Side-chain substitutions in a minibinder against a Leptospira cyclic nucleotide-binding domain protein

The binder covered a largely hydrophobic stretch of helical surface on a cyclic nucleotide-binding domain protein from Leptospira, together with neighboring strands and loops. All structures and effects on binding described here came from a model, and none was measured in an experiment.

Target sequence: MSIPKKDNRINIFDFVNTVPTKTFKRGEIIVREGDPSNEKMYFILSGILSVGMGAPDQGNFHEVRKLSTGEFFGEIALISAHPRAMTVFIESDRAQLGILDKQNLIRIANSNPMFVYALLQTYVERLIEAEQKLKDLTEVSDGT

Starting binder sequence: MPRRRRLTREEIEEMRRDLRFLRRAFAVLDANGEELLRDGPDDLLEEFAELARKIDAAIARLVAAQ

Backbone model:
Amino acid sequence: MSIPKKDNRINIFDFVNTVPTKTFKRGEIIVREGDPSNEKMYFILSGILSVGMGAPDQGNFHEVRKLSTGEFFGEIALISAHPRAMTVFIESDRAQLGILDKQNLIRIANSNPMFVYALLQTYVERLIEAEQKLKDLTEVSDGT
Amino acid sequence: MPRRRRLTREEIEEMRRDLRFLRRAFAVLDANGEELLRDGPDDLLEEFAELARKIDAAIARLVAAQ
């Protein structure tokens, strides 16, 4: 590689300071699998959240991943108005979330293109996670 | 909720093909991101959301099979 990629990231917290924030407590469910879109996505300013399938308050929850500071969720339901794909709830003692509607998402994407690349990079990472889960299943199926 | 069954060999190969397609699709989207953003972010965000939904669906299937 003849030219290293330039680090052009901006302070991601600069643009999230222009959106409403809210603090949540342990166990609060932010979105539920299957619920209609409420036209919002969330950005994590602090805390640890659990993402998965099922209902944690009914004892049938299957965690897919944890999310923490700098990560986001709910973007698909906001962008495309699809029902929520998974349940998300607060696992830490508390968490602070930035709350984005579609107009704020578009405004931020126009003024801070690095935010769009952060969305893309997050899903590249989730793709890698899916590929690893599939590899683990095939290695077990081989029965070695 | 009924117990989910393990994926068949055919389902695993289908999912492997799907994940390879999604990885290539994201690479194309990333490579063309500056050009797509030139006309505003709406088209890029819609393409992103379609691919992201398919990734989440694949992950949900994989978690249910474990």
């Amino acid at each position: 590689m003849s030219i290293p990629k330039k680090d052009n990231r901006i302070n991601i917290f600069d643009f999230v300071n222009t959106v409403p924030t809210k603090t949540f407590k342990r166990g609060e469910i932010i979105v539920r699998e299957g619920d209609p879109s409420n036209e919002k996505m969330y950005f994590i300013l602090s805390g640890i959240l659990s993402v998965g399938m099922g209902a944690p308050d009914q004892g049938n929850f299957h965690e897919v991943r944890k999310l923490s500071t700098g990560e986001f969720f709910g973007e698909i339901a906001l962008i495309s108005a699809h029902p929520r794909a998974m349940t998300v709830f607060i696992e830490s003692d508390r968490a602070q979330l930035g709350i984005l509607d579609k107009q704020n998402l578009i405004r931020i994407a126009n003024s801070n293109p690095m935010f769009v690349y952060a969305l893309l990079q997050t899903y590249v990472e989730r793709l890698i996670e899916a590929e690893q889960k599939l590899k683990d299943l095939t290695e077990v199926s081989d029965g070695t | 909720m009924p117990r989910r069954r393990r994926l068949t060999r055919e389902e695993i190969e289908e999912m492997r093909r799907d994940l390879r397609f999604l990885r290539r699709a994201f690479a194309v989207l990333d490579a063309n991101g500056e050009e797509l953003l030139r006309d505003g972010p709406d088209d890029l965000l819609e393409e992103f959301a379609e691919l992201a939904r398919k990734i989440d669906a694949a992950i949900a299937r994989l978690v249910a099979a474990q």

The binder, 66 residues long, laid two helices across this surface. The first ran along the target's Leu120, Leu127, Glu131 and Leu134. The second passed the target's Ile79, Ile76 and Tyr123 and ended near its Met53 and Val64. Substitutions were always made in the binder, and each design was built on and compared with the reference, meaning the best design up to that point. The starting binder was the first reference.

1. Arginine in place of Ile12 left predicted binding about the same. Both side chains lay against the target's Leu134 and Thr138, suggesting that the carbon stem of arginine could stand in for isoleucine at this end of the first helix. Ile12 was retained.

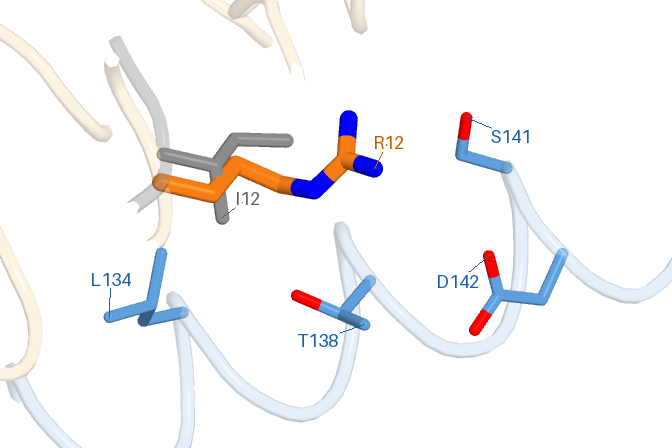
Arginine in place of Ile12 near the target's Leu134 and Thr138, with the old side chain in gray, the new one in orange and target residues in blue. Here and below, any dashes link polar atoms that lie close in one sampled model; the text counts only contacts that most of the models share.

2. Isoleucine in place of Val63 was predicted to weaken binding. It met the same target strand residues as valine, Met53 and Val64, while the binder's Asp56 lost its hydrogen bond to the target's Tyr123. The extra carbon found no new partner and may have nudged the second helix, so the substitution was dropped.

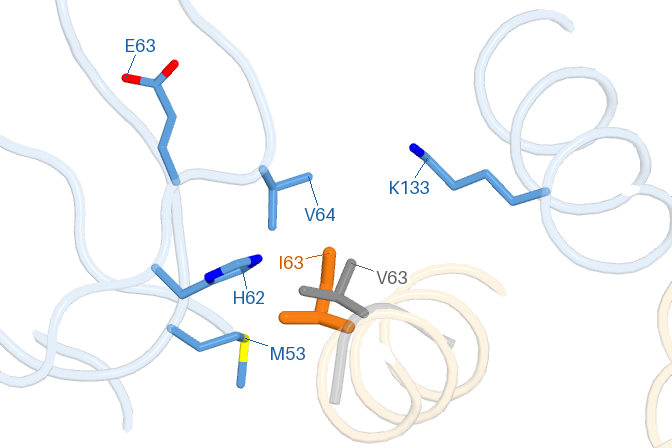
Isoleucine in place of Val63, with the target's Met53, His62 and Val64.

3. With valine in place of Phe48, predicted binding hardly changed. The phenyl ring had reached the target's Glu75, Ile79, Leu119, Leu120 and Tyr123, whereas valine reached only Leu120, and the hydrogen bond from the binder's Asp56 disappeared again. The ring apparently contributed less than its many neighbors suggested. The reference stayed as it was.

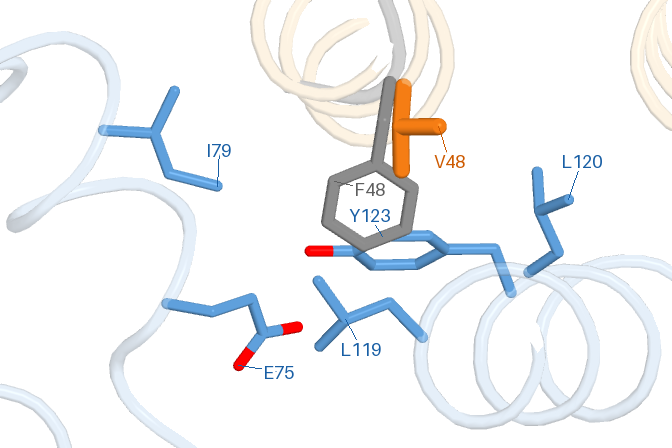
Valine in place of Phe48, with the target's Ile79, Leu119, Leu120 and Tyr123.

4. Methionine in place of Leu45 weakened predicted binding and was not kept. Leucine had rested on the target's Ile79, and the longer methionine extended to Leu105, Val116 and Leu119 as well. However, the binder's Pro41 left the target's Ala109, and its Phe48 left Ile79. The added reach may have come at the expense of neighboring side chains.

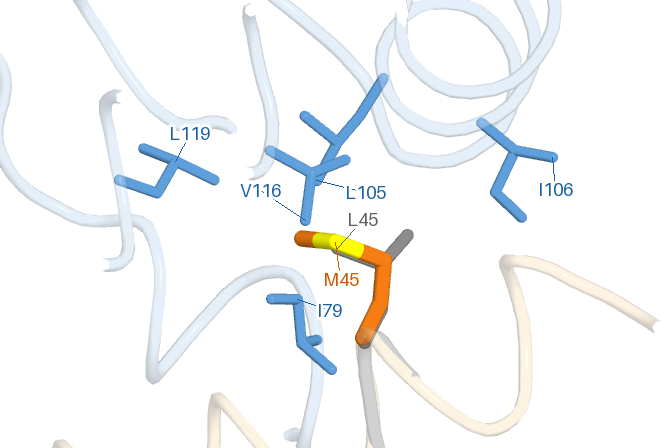
Methionine in place of Leu45, with the target's Ile79, Leu105, Val116 and Leu119.

5. Arginine in place of Ile12, combined with tyrosine in place of Phe48, was predicted to weaken binding. Tyrosine kept the ring's contacts and added a hydrogen bond to the target's Glu75, but Arg12 no longer reached the target's Leu134, and the binder's Arg53 lost its hydrogen bond to the target's His82. Arginine alone had been neutral, so the likelier cause was tyrosine, a bulkier and more polar residue in oily surroundings, or the combination. Neither was carried forward.

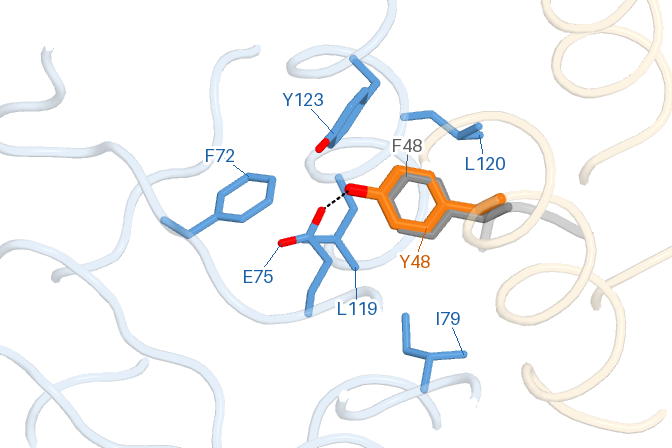
Tyrosine in place of Phe48, with the target's Glu75, Ile79, Leu120 and Tyr123.

6. Threonine in place of Val63 was predicted to strengthen binding, and this design became the reference. Threonine resembles valine in shape, with a hydroxyl replacing a methyl. It stayed against the target's Val64 but drew away from Met53, and the binder's Glu34 lost a backbone hydrogen bond to the target's Tyr117. The contacts did not explain the gain, though the earlier isoleucine result would fit a preference for a compact, less oily residue here.

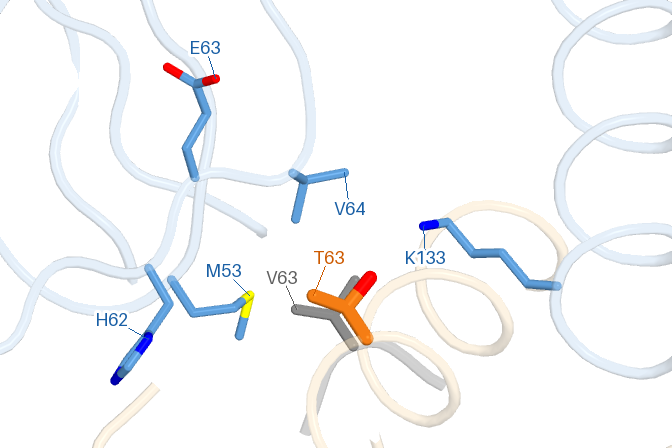
Threonine in place of Val63, with the target's Met53, His62 and Val64.

7. Phenylalanine in place of both Ile55 and Ala60 gave weaker predicted binding. Phe55 kept the target's Tyr123, Arg126 and Leu127 as partners, and Phe60 kept its Met53, but the binder's Asp56, lying between them, lost touch with Tyr123. The rings may have been too bulky for the second helix to sit as before. Their effects could not be separated, and both were discarded.

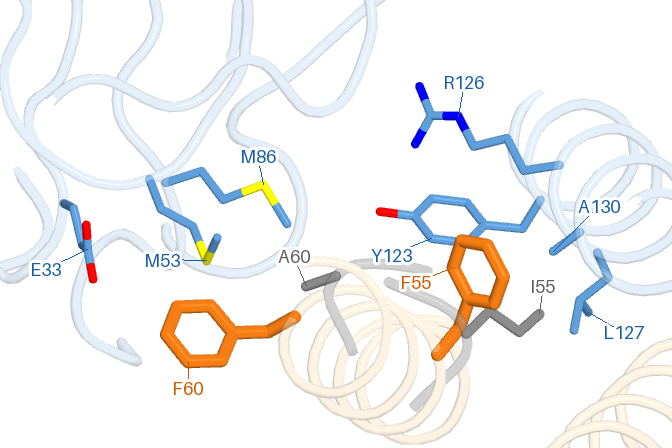
Phenylalanine in place of Ile55 and Ala60, with the target's Met53, Tyr123, Arg126 and Leu127.

8. Alanine in place of Leu62 was predicted to weaken binding greatly. Leucine had spanned the target's Ala130, Lys133 and Leu134, while alanine reached only Leu134. Further back, the binder's Ile55 and Asp56 lost contacts with the target's Arg126 and Tyr123, respectively. Leu62 probably anchored this end of the helix by covering a hydrophobic patch, and it was retained.

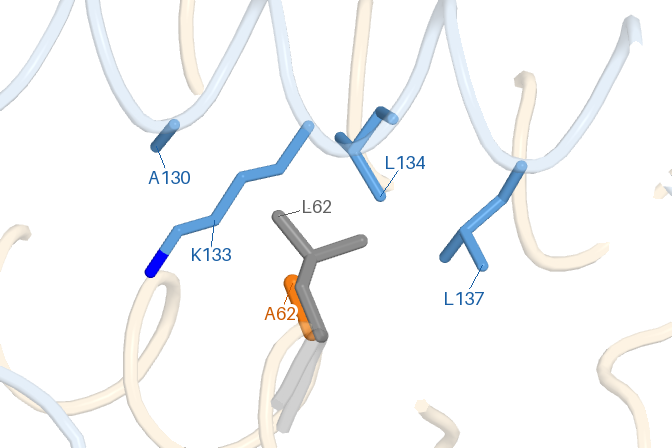
Alanine in place of Leu62, with the target's Ala130, Lys133 and Leu134.

9. Glutamine in place of Arg4 made little difference to predicted binding. Neither residue, in the loop at the binder's start, held a lasting contact with the target, so removing the charge disturbed no evident interaction. Arg4 stayed.

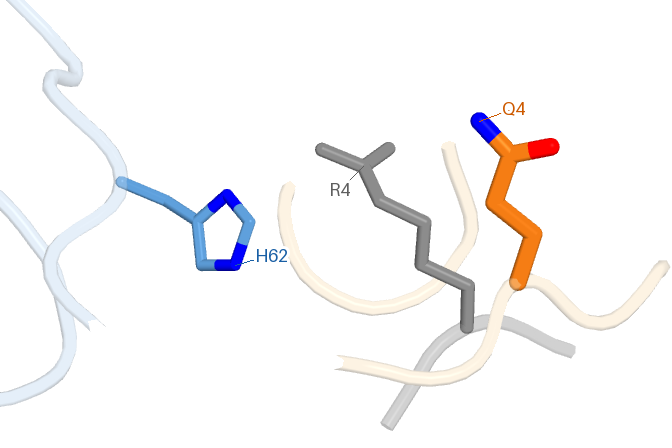
Glutamine in place of Arg4, with the target's His62.

10. Tyrosine in place of Ala31, together with glutamate in place of Asp56, left predicted binding essentially unchanged. Position 31 had no steady target partner in either form. Glutamate preserved aspartate's hydrogen bond to the target's Tyr123 and salt bridge to Arg126, and its extra length brought a salt bridge to Arg65 and contact with Ile76. These additions yielded no net gain for the pair, which was set aside.

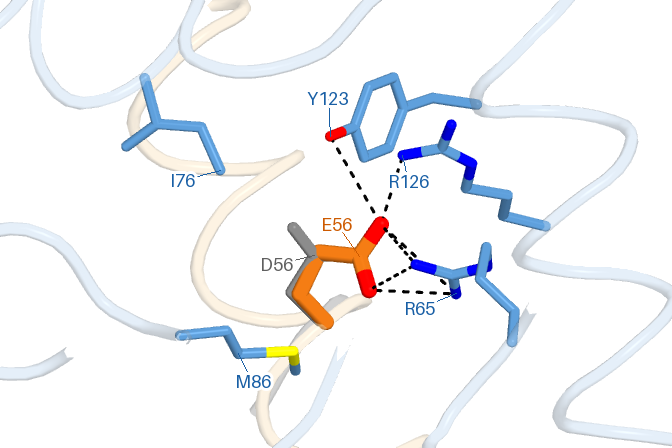
Glutamate in place of Asp56, with the target's Arg65, Ile76, Tyr123 and Arg126.

11. For lysine in place of Pro2, the model predicted about the same binding. Proline had made no persistent contact, and lysine merely grazed the target's Asn60. So light a touch between loops probably offered little, and the reference was unchanged.

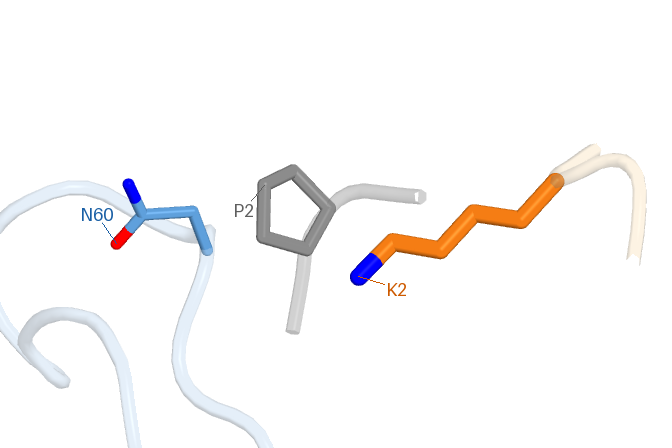
Lysine in place of Pro2 near the target's Asn60, with the old binder laid onto the new pose.

12. Valine in place of Ala52 was predicted to weaken binding sharply. Alanine's methyl group had nestled against the target's Ile76 and Tyr123. With valine, the model could not place the binder reliably, so the new contacts were unknown. A branched side chain most likely lacked room where the helix approached the target so closely. Ala52 was kept.

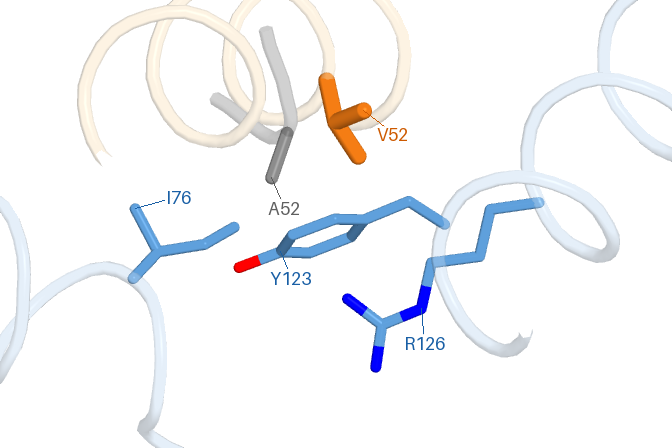
Valine in place of Ala52, with the target's Ile76, Tyr123 and Arg126.

13. Methionine in place of Leu19 lowered the predicted binding strength. Both residues touched the target's Leu127, Ala130, Glu131 and Leu134, but the binder's nearby Met15 lost its hold on Leu134. Branched leucine may have fitted this surface better than flexible methionine, although the contacts gave only a weak clue. Leucine remained.

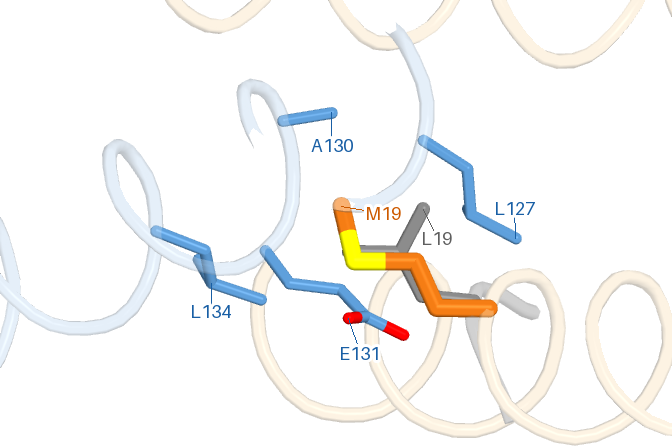
Methionine in place of Leu19, with the target's Leu127, Ala130, Glu131 and Leu134.

14. Arginine in place of Phe48 led to far weaker predicted binding and was rejected. No dependable arrangement of the complex emerged. The ring had occupied a pocket lined by the target's Ile79, Leu119, Leu120 and Tyr123, and burying a charge there was probably too costly, even with the target's Glu75 nearby.

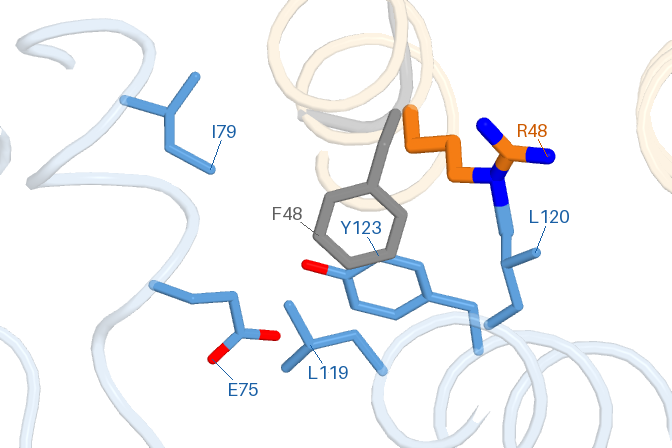
Arginine in place of Phe48, with the target's Glu75, Ile79, Leu119, Leu120 and Tyr123.

15. Valine in place of Pro2 had no appreciable effect on predicted binding. Like proline, it found no stable partner on the target. Taken with the lysine result, this suggested a position fairly indifferent to side-chain chemistry, and proline was left there.

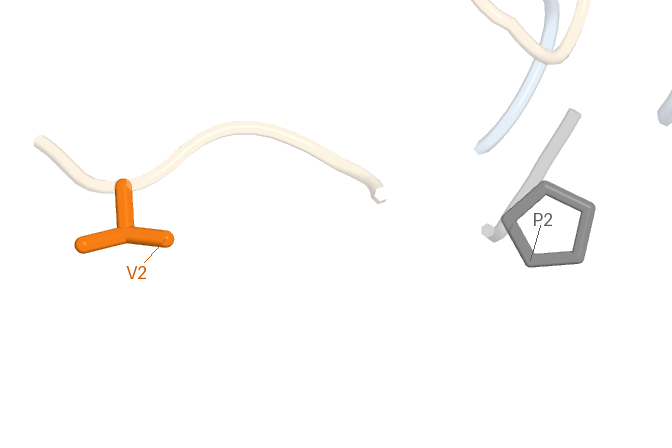
Valine in place of Pro2, with the old binder laid onto the new pose.

16. Methionine in place of Phe48 strengthened predicted binding and joined Thr63 in the new reference. It gave up the target's Glu75 and Ile79, kept Leu119, Leu120 and Tyr123, and gained Val116. Elsewhere some contacts were lost, but the binder's Glu34 regained its backbone hydrogen bond to the target's Tyr117, and Thr63 met the target's Met53. The pocket seemed to prefer a flexible, nonpolar chain that filled more space than valine without the rigidity of a ring or the charge of arginine.

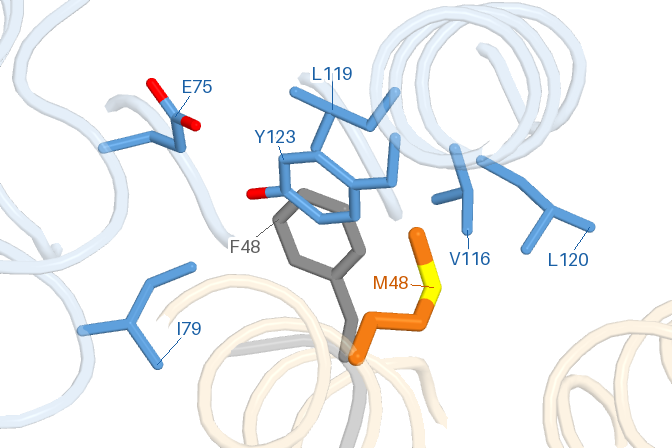
Methionine in place of Phe48, with the target's Val116, Leu119, Leu120 and Tyr123.

17. Valine in place of Asp56 was predicted to weaken binding. Aspartate's salt bridge to the target's Arg126 gave way to a nonpolar contact with Met86, which the binder's Ile59 then ceased to touch. Since glutamate had been tolerated in design 10, a negative charge facing Arg126 appeared to be what mattered. Asp56 was preserved.

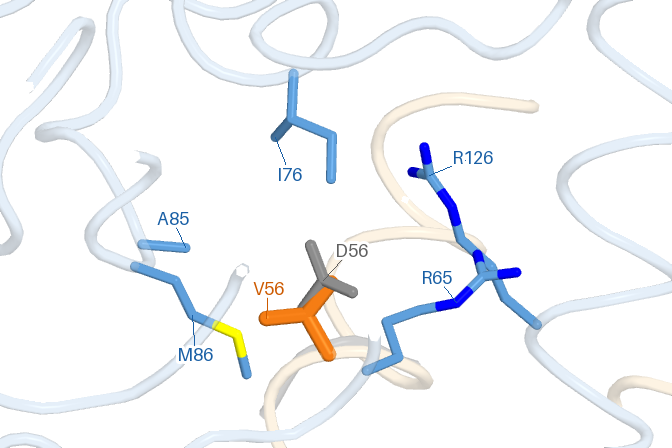
Valine in place of Asp56, with the target's Arg65, Met86 and Arg126.

18. Glutamate in place of Asp42, along with leucine in place of Ala64, was predicted to strengthen binding, and both were kept. Aspartate had only brushed the target's Ile106, whereas the longer glutamate settled against it. Alanine had had no steady partner, whereas leucine lay on the target's Met53 and His62. Coverage thus grew at both ends of the second helix, but neither substitution could be credited alone.

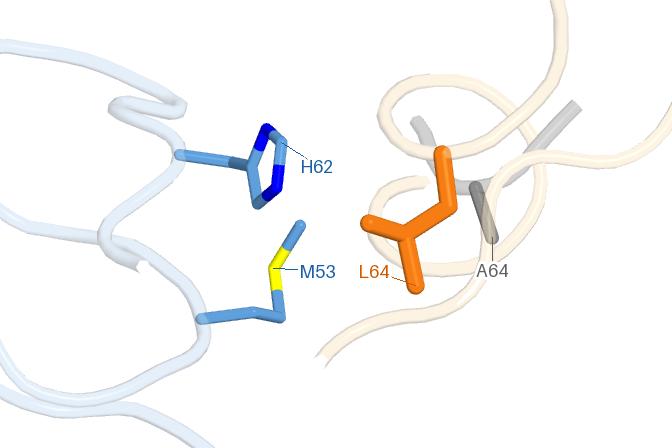
Leucine in place of Ala64, with the target's Met53 and His62.

Design 18 was the best overall, carrying Glu42, Met48, Thr63 and Leu64. It was predicted to bind far more strongly than the starting binder, and its interface was modelled with confidence.

Final binder sequence: MPRRRRLTREEIEEMRRDLRFLRRAFAVLDANGEELLRDGPEDLLEEMAELARKIDAAIARLTLAQ

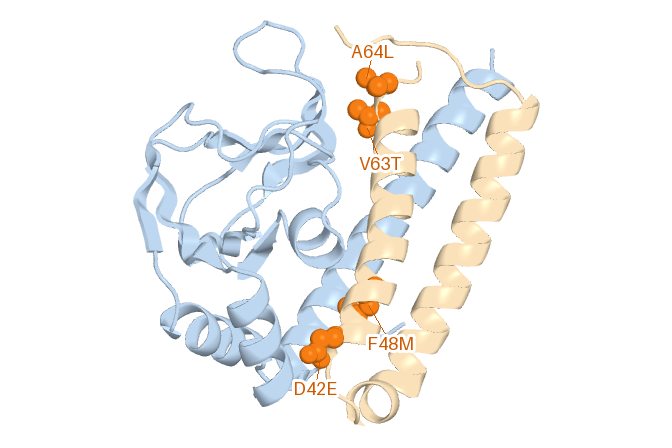
The final complex, with the target in pale blue, the binder in pale orange and side chains that differ from the start as orange spheres.

For this target, the predictions favored a binder whose second helix carried closely fitted side chains: flexible, nonpolar methionine at 48 against the target's Val116, Leu119, Leu120 and Tyr123; small alanine at 52 against Ile76 and Tyr123; an acidic residue at 56 facing Arg126; and leucine at 62 across Ala130, Lys133 and Leu134. Compact threonine was preferred at binder position 63, and Glu42 and Leu64 were favored as a pair. On the binder's first helix, leucine suited position 19, while Phe26 and the salt bridge from Arg23 to the target's Glu131 persisted but were never varied. Binder positions 2, 4 and 12 tolerated the single substitutions tried. The predictions argued most strongly against a positive charge at 48, added bulk at 52 and a shortened side chain at 62. They also disfavored methionine at 19 or 45, valine at 56, isoleucine at 63, paired rings at 55 and 60, and probably tyrosine at 48.